The target is a peptidylprolyl isomerase, or possibly one domain of it, and the binder is an antibody Fv. The site spans a helical surface, where basic and hydrophobic side chains lie together, and neighboring loops that carry acidic and polar groups.

Target sequence: MTRLPRSTRLLWLIPLLALAGCSGGEAVTKQSIAKARKVWARAQIDDYDLDWTSSGTNNAYYRVTVRNGRVRSLEQVLPEGRTVELHPGKPEYFGVDGLFLTMAEELAQLGTDRPFGQAKGSKAVLLFTPDPKYGYPQSYRRDIVGATLPVAIDVVRFVPNPPRTKPSL

Starting antibody: VH: QVQLQQSDAELVKPGASVKISCKASGYIFTWYGMHWAKQKPEQGLEWIGYIFPEDDETKYNEKFKGKATLTADKSSSTAYMQLNSLTSEDSAVYFCKRGGQYHWGQGTTLTVSS VL: DIQMTQSPASLSVSVGETVTITCRASENIDKRLAWYQQKQGKSPQLLVYAATNLNDGVPSRFSGSGSGTQYSLKINSLQSEDFGSYYCQHYDDDSLTFGGGTRLEIK

Predicted starting complex, target first:
């Protein structure tokens, strides 16, 4: 249904995605992001373990520990199960706050000259599912009409307030 | 680094009003709630209320309804607490605290003296 | 409204002793409880969160325990820098509730 010819006007696809029963979450908007962030903020979780995946043009499995509100460790889990420690310039993008920033930046791309590397006016569908208890983006999806590979982010493990495994100083 | 910088100590007369500020930095101000607490000398901590700067939603401890008014200025990343109709019972140190478990302001001492 | 009852209100003890401070909640709070230390003239400093998790940089002589309605902070082999006030705090989505506090003084 959503794989109509590239010349199909937005009207057909947008009404279908606005219909009740469209799976894959709710529309990413400034309002829906803010609502989910408020649930997350109210949970008052400063320490957590987070595993999440990205898929599309880049496939990765990230294992993240957040302590005192900051990313303490970040690993990529390779397909064979071995891990590689990562040291990015902006480690904050790999925690829950980072997932919210990523969605906000993706939403802002719709107003640019080359959204997601596509021609201006390309039709994109941005959906996410907030975790009902904690509000973090449990899943995110971006589909662009006429593109061959959707982008996805999925949280596959979230552990709030985990027990410490090493002694405090 | 999250920092909450509160305004300087205040000495005021009974019946006046005062507005205490809490300037936030090191995080996205509209993404977290701001709590306020009162501590009288030689006494414990008391929760006053909460504001969420994104939408200005507030919640108050019933004891402080009518006494305290919480506001936020998104453009300056500053939370405010106004205290009205001051009496000697309002003399205390007042703290702002970001949502979460670790981030407190340094406190603002209010002295209400005739 | 959840009530937090903290005891004792004060303690006079010597360096090297072991101290236990307790908080009782009026209903099950499911380990949503923090312990703070407060030095005179300073803001509260987090010791323990989620009832049992030691905050970074807190010495291992501090420990938190409990579940349901009963919670404790234990300080083994008290040091001179441990004197001050201690508070338990229950937290929920958008409010805070503090215990009455415990003043820990040198004997």
């Amino acid at each position: 249904m959503t794989r109509l010819p590239r010349s199909t006007r937005l009207l057909w696809l947008i009404p279908l995605l606005a219909l009740a029963g469209c799976s894959g979450g709710e529309a990413v908007t400034k309002q829906s992001i803010a609502k989910a962030r408020k649930v997350w903020a109210r949970a008052q979780i400063d320490d957590y373990d987070l595993d999440w995946t990205s898929s599309g043009t880049n496939n990765a499995y990230y294992r993240v520990t957040v302590r005192n509100g900051r990313v303490r460790s970040l690993e990529q889990v390779l397909p064979e199960g071995r891990t590689v420690e990562l040291h990015p310039g902006k480690p904050e993008y790999f925690g829950v706050d980072g997932l919210f920033l990523t969605m906000a930046e993706e939403l802002a791309q719709l107003g640019t000259d080359r959204p997601f590397g596509q021609a201006k006016g390309s039709k994109a569908v941005l959906l996410f599912t907030p975790d009902p208890k904690y509000g973090y983006p449990q899943s995110y999806r971006r589909d662009i009409v006429g593109a061959t590979l959707p982008v996805a982010i999925d949280v596959v493990r979230f552990v709030p307030n985990p027990p410490r495994t090493k002694p405090s100083l | 680094q999250v920092q909450l910088q509160q305004s300087d100590a205040e000495l005021v007369k009974p019946g006046a009003s005062v507005k205490i500020s809490c300037k936030a930095s090191g995080y996205i101000f509209t993404w977290y709630g701001m709590h306020w607490a009162k501590q009288k000398p030689e006494q414990g901590l008391e929760w006053i209320g909460y504001i969420f700067p994104e939408d200005d939603e507030t919640k108050y401890n019933e004891k402080f309804k009518g006494k305290a008014t919480l506001t936020a200025d998104k453009s300056s990343s500053t939370a405010y607490m106004q205290l009205n109709s001051l009496t000697s019972e309002d003399s205390a140190v007042y703290f702002c605290k970001r949502g979460g478990q670790y981030h407190w302001g340094q406190g603002t001492t209010l002295t209400v003296s005739s | 409204d959840i009530q937090m009852t903290q005891s004792p209100a004060s303690l006079s003890v010597s360096v090297g002793e072991t101290v236990t401070i307790t908080c009782r909640a009026s209903e099950n709070i499911d380990k949503r409880l923090a312990w703070y230390q407060q030095k005179q003239g300073k803001s509260p400093q987090l010791l323990v969160y989620a009832a049992t998790n030691l905050n970074d940089g807190v010495p291992s002589r501090f420990s938190g325990s409990g579940s349901g309605t009963q919670y404790s902070l234990k300080i083994n082999s008290l040091q001179s820098e441990d004197f001050g006030s201690y508070y338990c705090q229950h937290y929920d989505d958008d409010s805070l509730t503090f215990g009455g506090g415990t003043r820990l003084e040198i004997k």

All structures and binding effects described here are computed estimates that still need experimental confirmation. Residues are numbered sequentially along each chain, not by an antibody numbering scheme. Each variant is built on the best design so far, called the parent, and compared with it.

Heavy-chain F52, in CDR-H2, rests against target K38, and F52D exchanges its ring for a short acid. Bearing this swap, the antibody is predicted to bind far less strongly. No reliable bound structure emerges, and the starting design remains the parent. An acid might seem a natural partner for lysine, but heavy-chain D55 and E57 already pair with K38. The ring probably supplies something different, a nonpolar surface for the lysine's hydrocarbon stem.

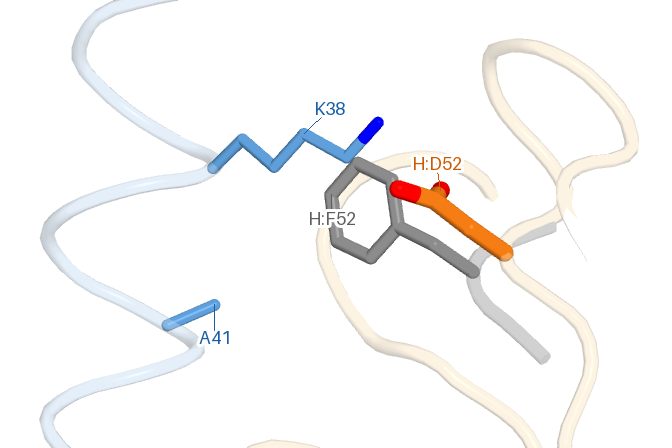
Heavy-chain F52D beside target K38 and A41, with the old side chain gray, the new one orange and the target's residues blue. Only one of the repeated predictions is pictured each time, with dashes for its possible hydrogen bonds; only those that persist from model to model count as bonds in the text.

Light-chain D56, in CDR-L2, forms salt bridges with target R72 and R164. Against the target, the D56S form is predicted to perform far worse than the parent, and it is set aside. Its placement is too uncertain to assign contacts. Serine can hydrogen bond but has no charge, so the loss of attraction to these arginines is a likely cause.

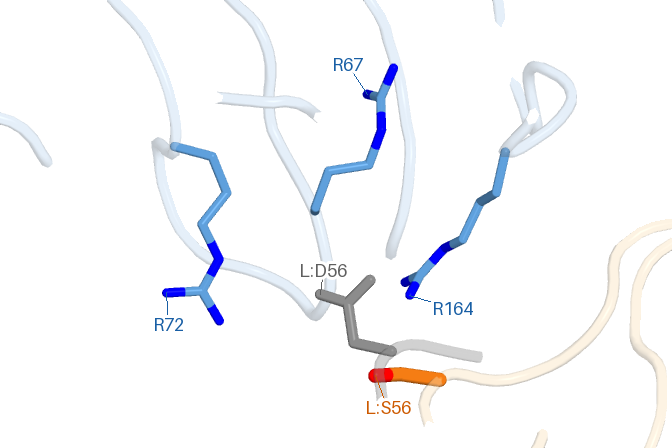
Light-chain D56S with target R67, R72 and R164.

Heavy-chain D56, in CDR-H2, has no steady contact with the target. With D56G, the direction of predicted binding is downward, and the parent stays. The glycine makes no steady contact either, yet elsewhere heavy-chain W31 leaves target F100, heavy-chain Q101 loses its hydrogen bond to the Q44 backbone, and heavy-chain Y102 stops packing on D46. Local contacts do not explain this, though glycine may loosen the loop.

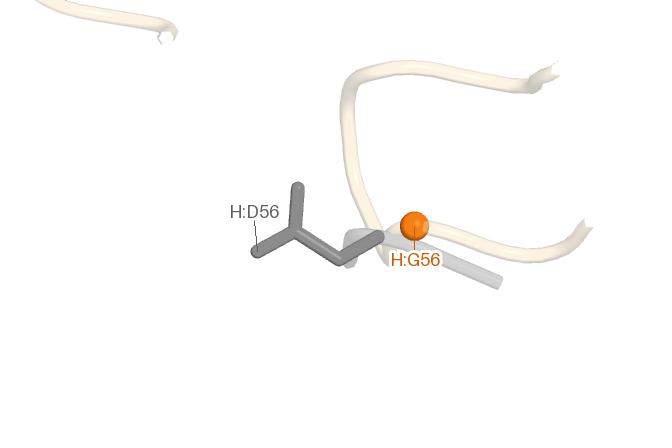
Heavy-chain D56G, with no target residue close enough to be drawn.

Heavy-chain G100, in CDR-H3, hydrogen bonds through its backbone to target Q44. Under G100W, modelled binding is far worse, so glycine is kept. The variant finds no dependable orientation on the target. Where the backbone itself approaches so closely, there may be no room for an indole, or the loop may need a conformation that glycine adopts more easily.

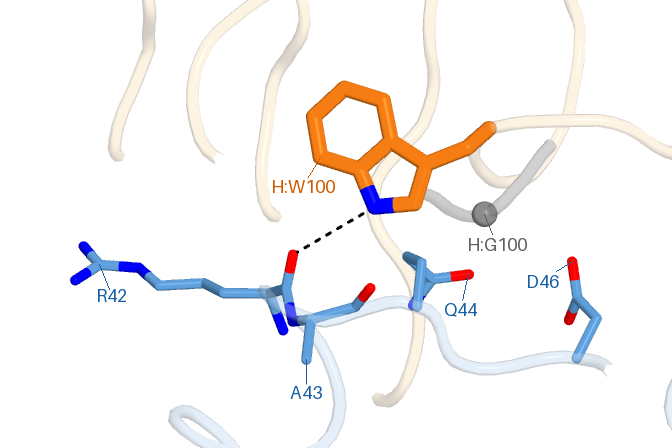
Heavy-chain G100W with target R42, A43, Q44 and D46.

Heavy-chain D55, in CDR-H2, makes a salt bridge with target K38. As a result of D55Y, predicted affinity decreases sharply, and the swap is dropped. The complex cannot be modelled with confidence. Tyrosine removes the charge and adds bulk, which suggests that a compact acid suits this position.

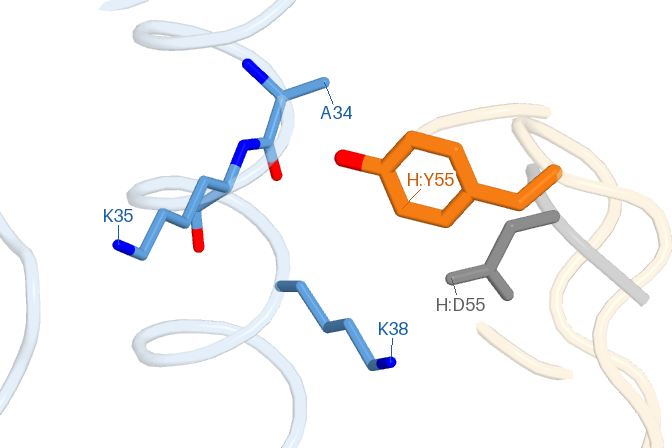
Heavy-chain D55Y with target A34, K35 and K38.

Heavy-chain F52I replaces the ring lying against target K38 with a branched aliphatic group. The antibody with F52I is a far weaker predicted binder than the parent and is not retained. No trustworthy binding geometry is found. Since isoleucine fares poorly as aspartate does, hydrophobicity alone seems insufficient, and the flat aromatic face probably matters.

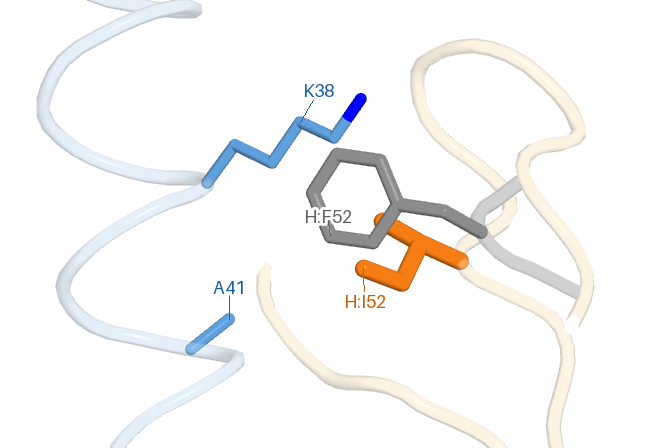
Heavy-chain F52I with target K38 and A41.

Heavy-chain F52E + D55E alters both the ring that packs on target K38 and an acid that pairs with it. Bearing these swaps, the antibody is expected to bind far less strongly, and the parent is unchanged. The model offers no credible arrangement of the complex. The result fits a need for the ring at position 52, but cannot show whether glutamate alone would be tolerated at 55.

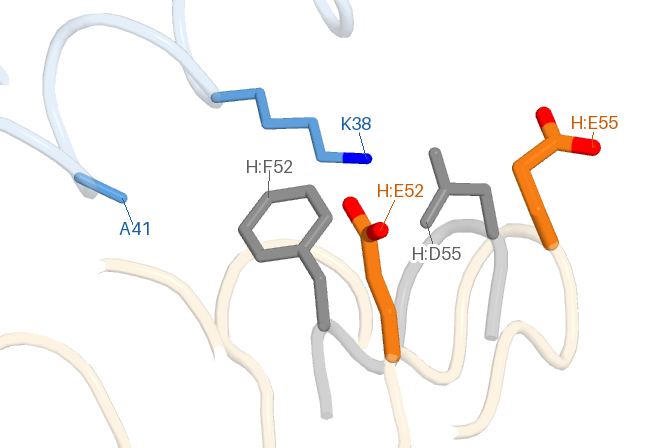
Heavy-chain F52E + D55E with target K38 and A41.

The next variant combines heavy-chain E54T + light-chain Y49G. E54, in CDR-H2, only grazes target A34 and R37, whereas the framework residue Y49 hydrogen bonds to target D47 and R164 and packs against both and N161. This form is predicted to perform far worse than the parent, and neither swap is kept. Its bound structure is unresolved. Removing the well-connected tyrosine is the more obvious suspect, but the two effects cannot be separated.

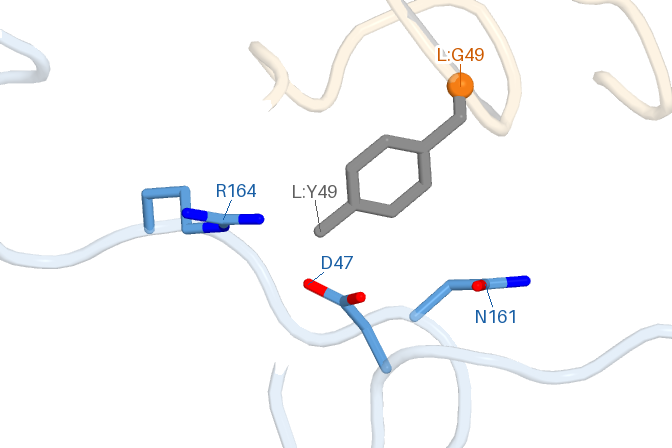
Light-chain Y49G with target D47, N161 and R164, the variant laid onto the parent's pose.

Heavy-chain W31, in CDR-H1, lies against target R37, D97, F100 and L101. With W31V, predicted binding moves steeply downward, so tryptophan stays. No convincing complex is obtained. Valine is hydrophobic but probably too small to cover this broad patch on the helices.

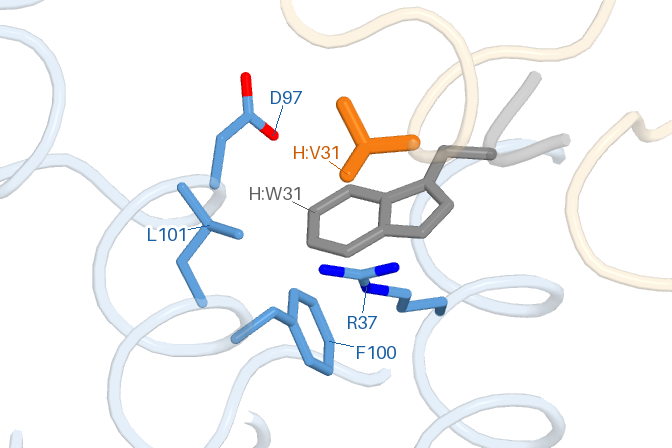
Heavy-chain W31V with target R37, D97, F100 and L101.

Heavy-chain W31R puts a long, positive side chain in place of the same indole. Under this swap, computed binding is far worse, and the parent stands. Again the antibody cannot be placed reliably. Arginine could in principle pair with target D97, but it would also sit near R37 and the nonpolar F100 and L101. Together with valine, it points to a need for a large, flat hydrophobic surface.

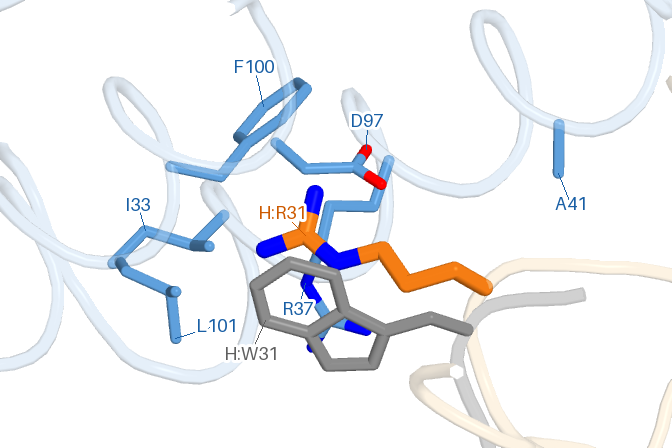
Heavy-chain W31R with target I33, R37, A41, D97, F100 and L101, the variant laid onto the parent's pose.

Heavy-chain Y102, in CDR-H3, packs on target D46 and N68 and hydrogen bonds to D47. As a result of Y102R, predicted affinity increases, and this variant becomes the parent. The arginine forms salt bridges with D46 and D47, and both packs on and hydrogen bonds to N68. Matching the acidic loop's charge apparently outweighs the costs: the like charge of target R164 is close, heavy-chain W31 loses contact with F100, and heavy-chain Y32 gives up its hydrogen bond to D97.

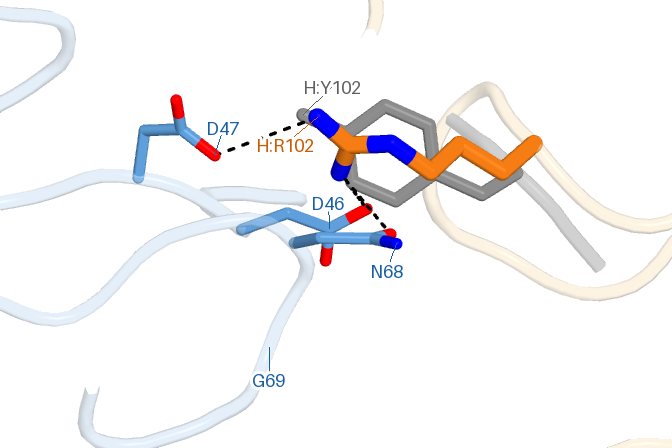
Heavy-chain Y102R with target D46, D47, N68 and G69.

Light-chain D93, in CDR-L3, packs against target R42 without forming a salt bridge. The antibody with D93P is a stronger predicted binder than the parent, and the swap is carried forward. Proline still packs on R42, but the antibody shifts on the target. Heavy-chain W31 regains F100 and adds a backbone hydrogen bond to R37 while leaving D97, and light-chain Y49 now packs on D46. The bond from heavy-chain G100 to Q44 is lost, as is the contact of light-chain A50 with N161. Proline may stiffen the loop in a useful shape, at a position where the charge was doing little.

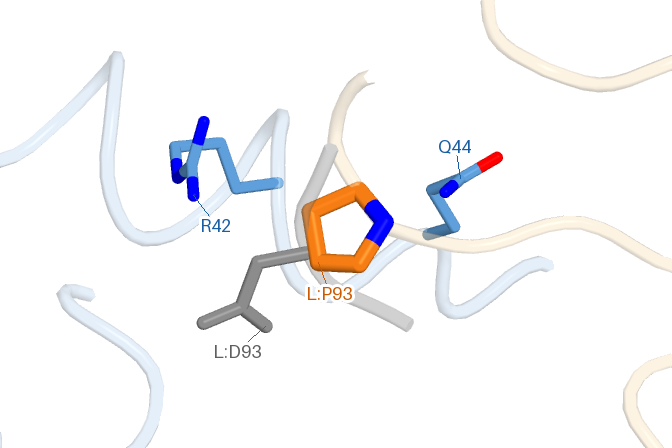
Light-chain D93P with target R42 and Q44.

Light-chain Y91, also in CDR-L3, only brushes target Q44. Bearing Y91T, the antibody is predicted to bind less strongly, so the parent keeps its tyrosine. Threonine does pack on Q44, but the complex rearranges. Heavy-chain W31 returns to D97 and heavy-chain R98 gains a salt bridge with D46. Meanwhile W31 loses F100 and its backbone bond to R37, heavy-chain R102 loses its hydrogen bond to N68, and heavy-chain K59 comes near the like-charged R42. The tyrosine may help by supporting the surrounding loops more than by touching the target.

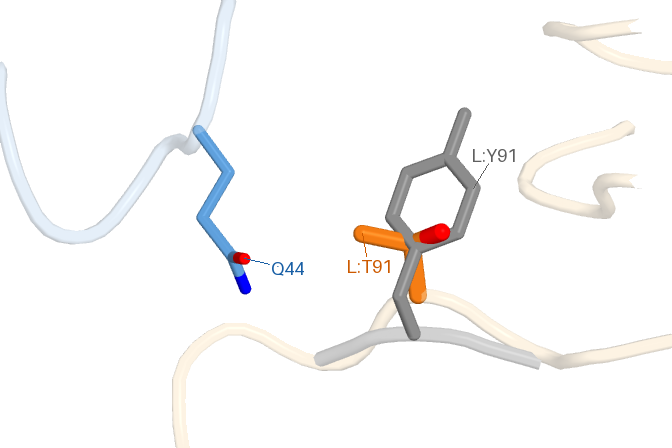
Light-chain Y91T with target Q44, the parent laid onto the new pose.

Heavy-chain G33D + light-chain D92S changes a CDR-H1 glycine with no steady target contact and a CDR-L3 aspartate whose backbone hydrogen bonds to target Q44. Against the target, this form is predicted to perform better than the parent, and both swaps are kept. D33 packs on target R42 and forms a salt bridge with it, while S92 preserves the backbone bond. Heavy-chain W31, Y32 and Y50 gain packing on A104, R37 and R42, respectively, although light-chain D94 loses its salt bridge to R42 and heavy-chain F52 loses contact with A41. The new ion pair is a plausible contributor, but neither swap is tested alone.

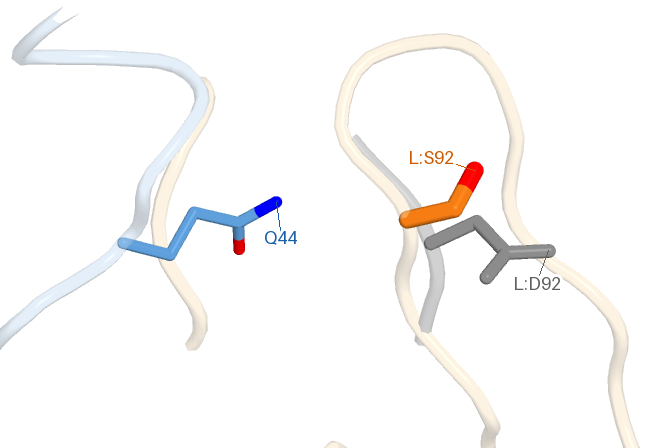
Light-chain D92S with target Q44.

The best design overall thus carries heavy-chain G33D + Y102R and light-chain D92S + D93P. It is predicted to bind far better than the starting antibody, with a confidently modelled interface.

Final antibody: VH: QVQLQQSDAELVKPGASVKISCKASGYIFTWYDMHWAKQKPEQGLEWIGYIFPEDDETKYNEKFKGKATLTADKSSSTAYMQLNSLTSEDSAVYFCKRGGQRHWGQGTTLTVSS VL: DIQMTQSPASLSVSVGETVTITCRASENIDKRLAWYQQKQGKSPQLLVYAATNLNDGVPSRFSGSGSGTQYSLKINSLQSEDFGSYYCQHYSPDSLTFGGGTRLEIK

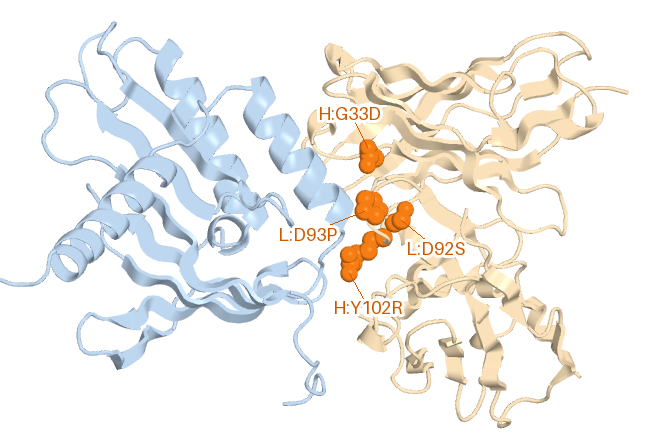
The whole final complex, with the target pale blue, the antibody pale orange and the side chains that differ from the start shown as orange spheres.

On the target's helices, the predictions favor aromatic packing flanked by acids. Tryptophan at heavy-chain 31 covers I33, R37, F100, L101 and A104, and phenylalanine at heavy-chain 52 lies against K38. Acids at heavy-chain 33, 55 and 57 meet K38 and R42, with proline at light-chain 93 also resting on R42.

On the loops and strands, they favor arginine at heavy-chain 102, facing D46 and N68, and an acid at light-chain 56, which pairs with R70 in the final model. Light-chain Y49 packs across D46, D47 and N68, while target Q44 is held by heavy-chain Q101, light-chain Y91 and the backbone of light-chain 92.

The predictions argue against trading the aromatic rings at heavy-chain 31 and 52 for aliphatic or charged groups, replacing the salt-bridging acids with neutral residues, or putting bulk at heavy-chain G100. They also favor keeping heavy-chain D56 and light-chain Y91, which seem to matter despite having little or no direct contact with the target.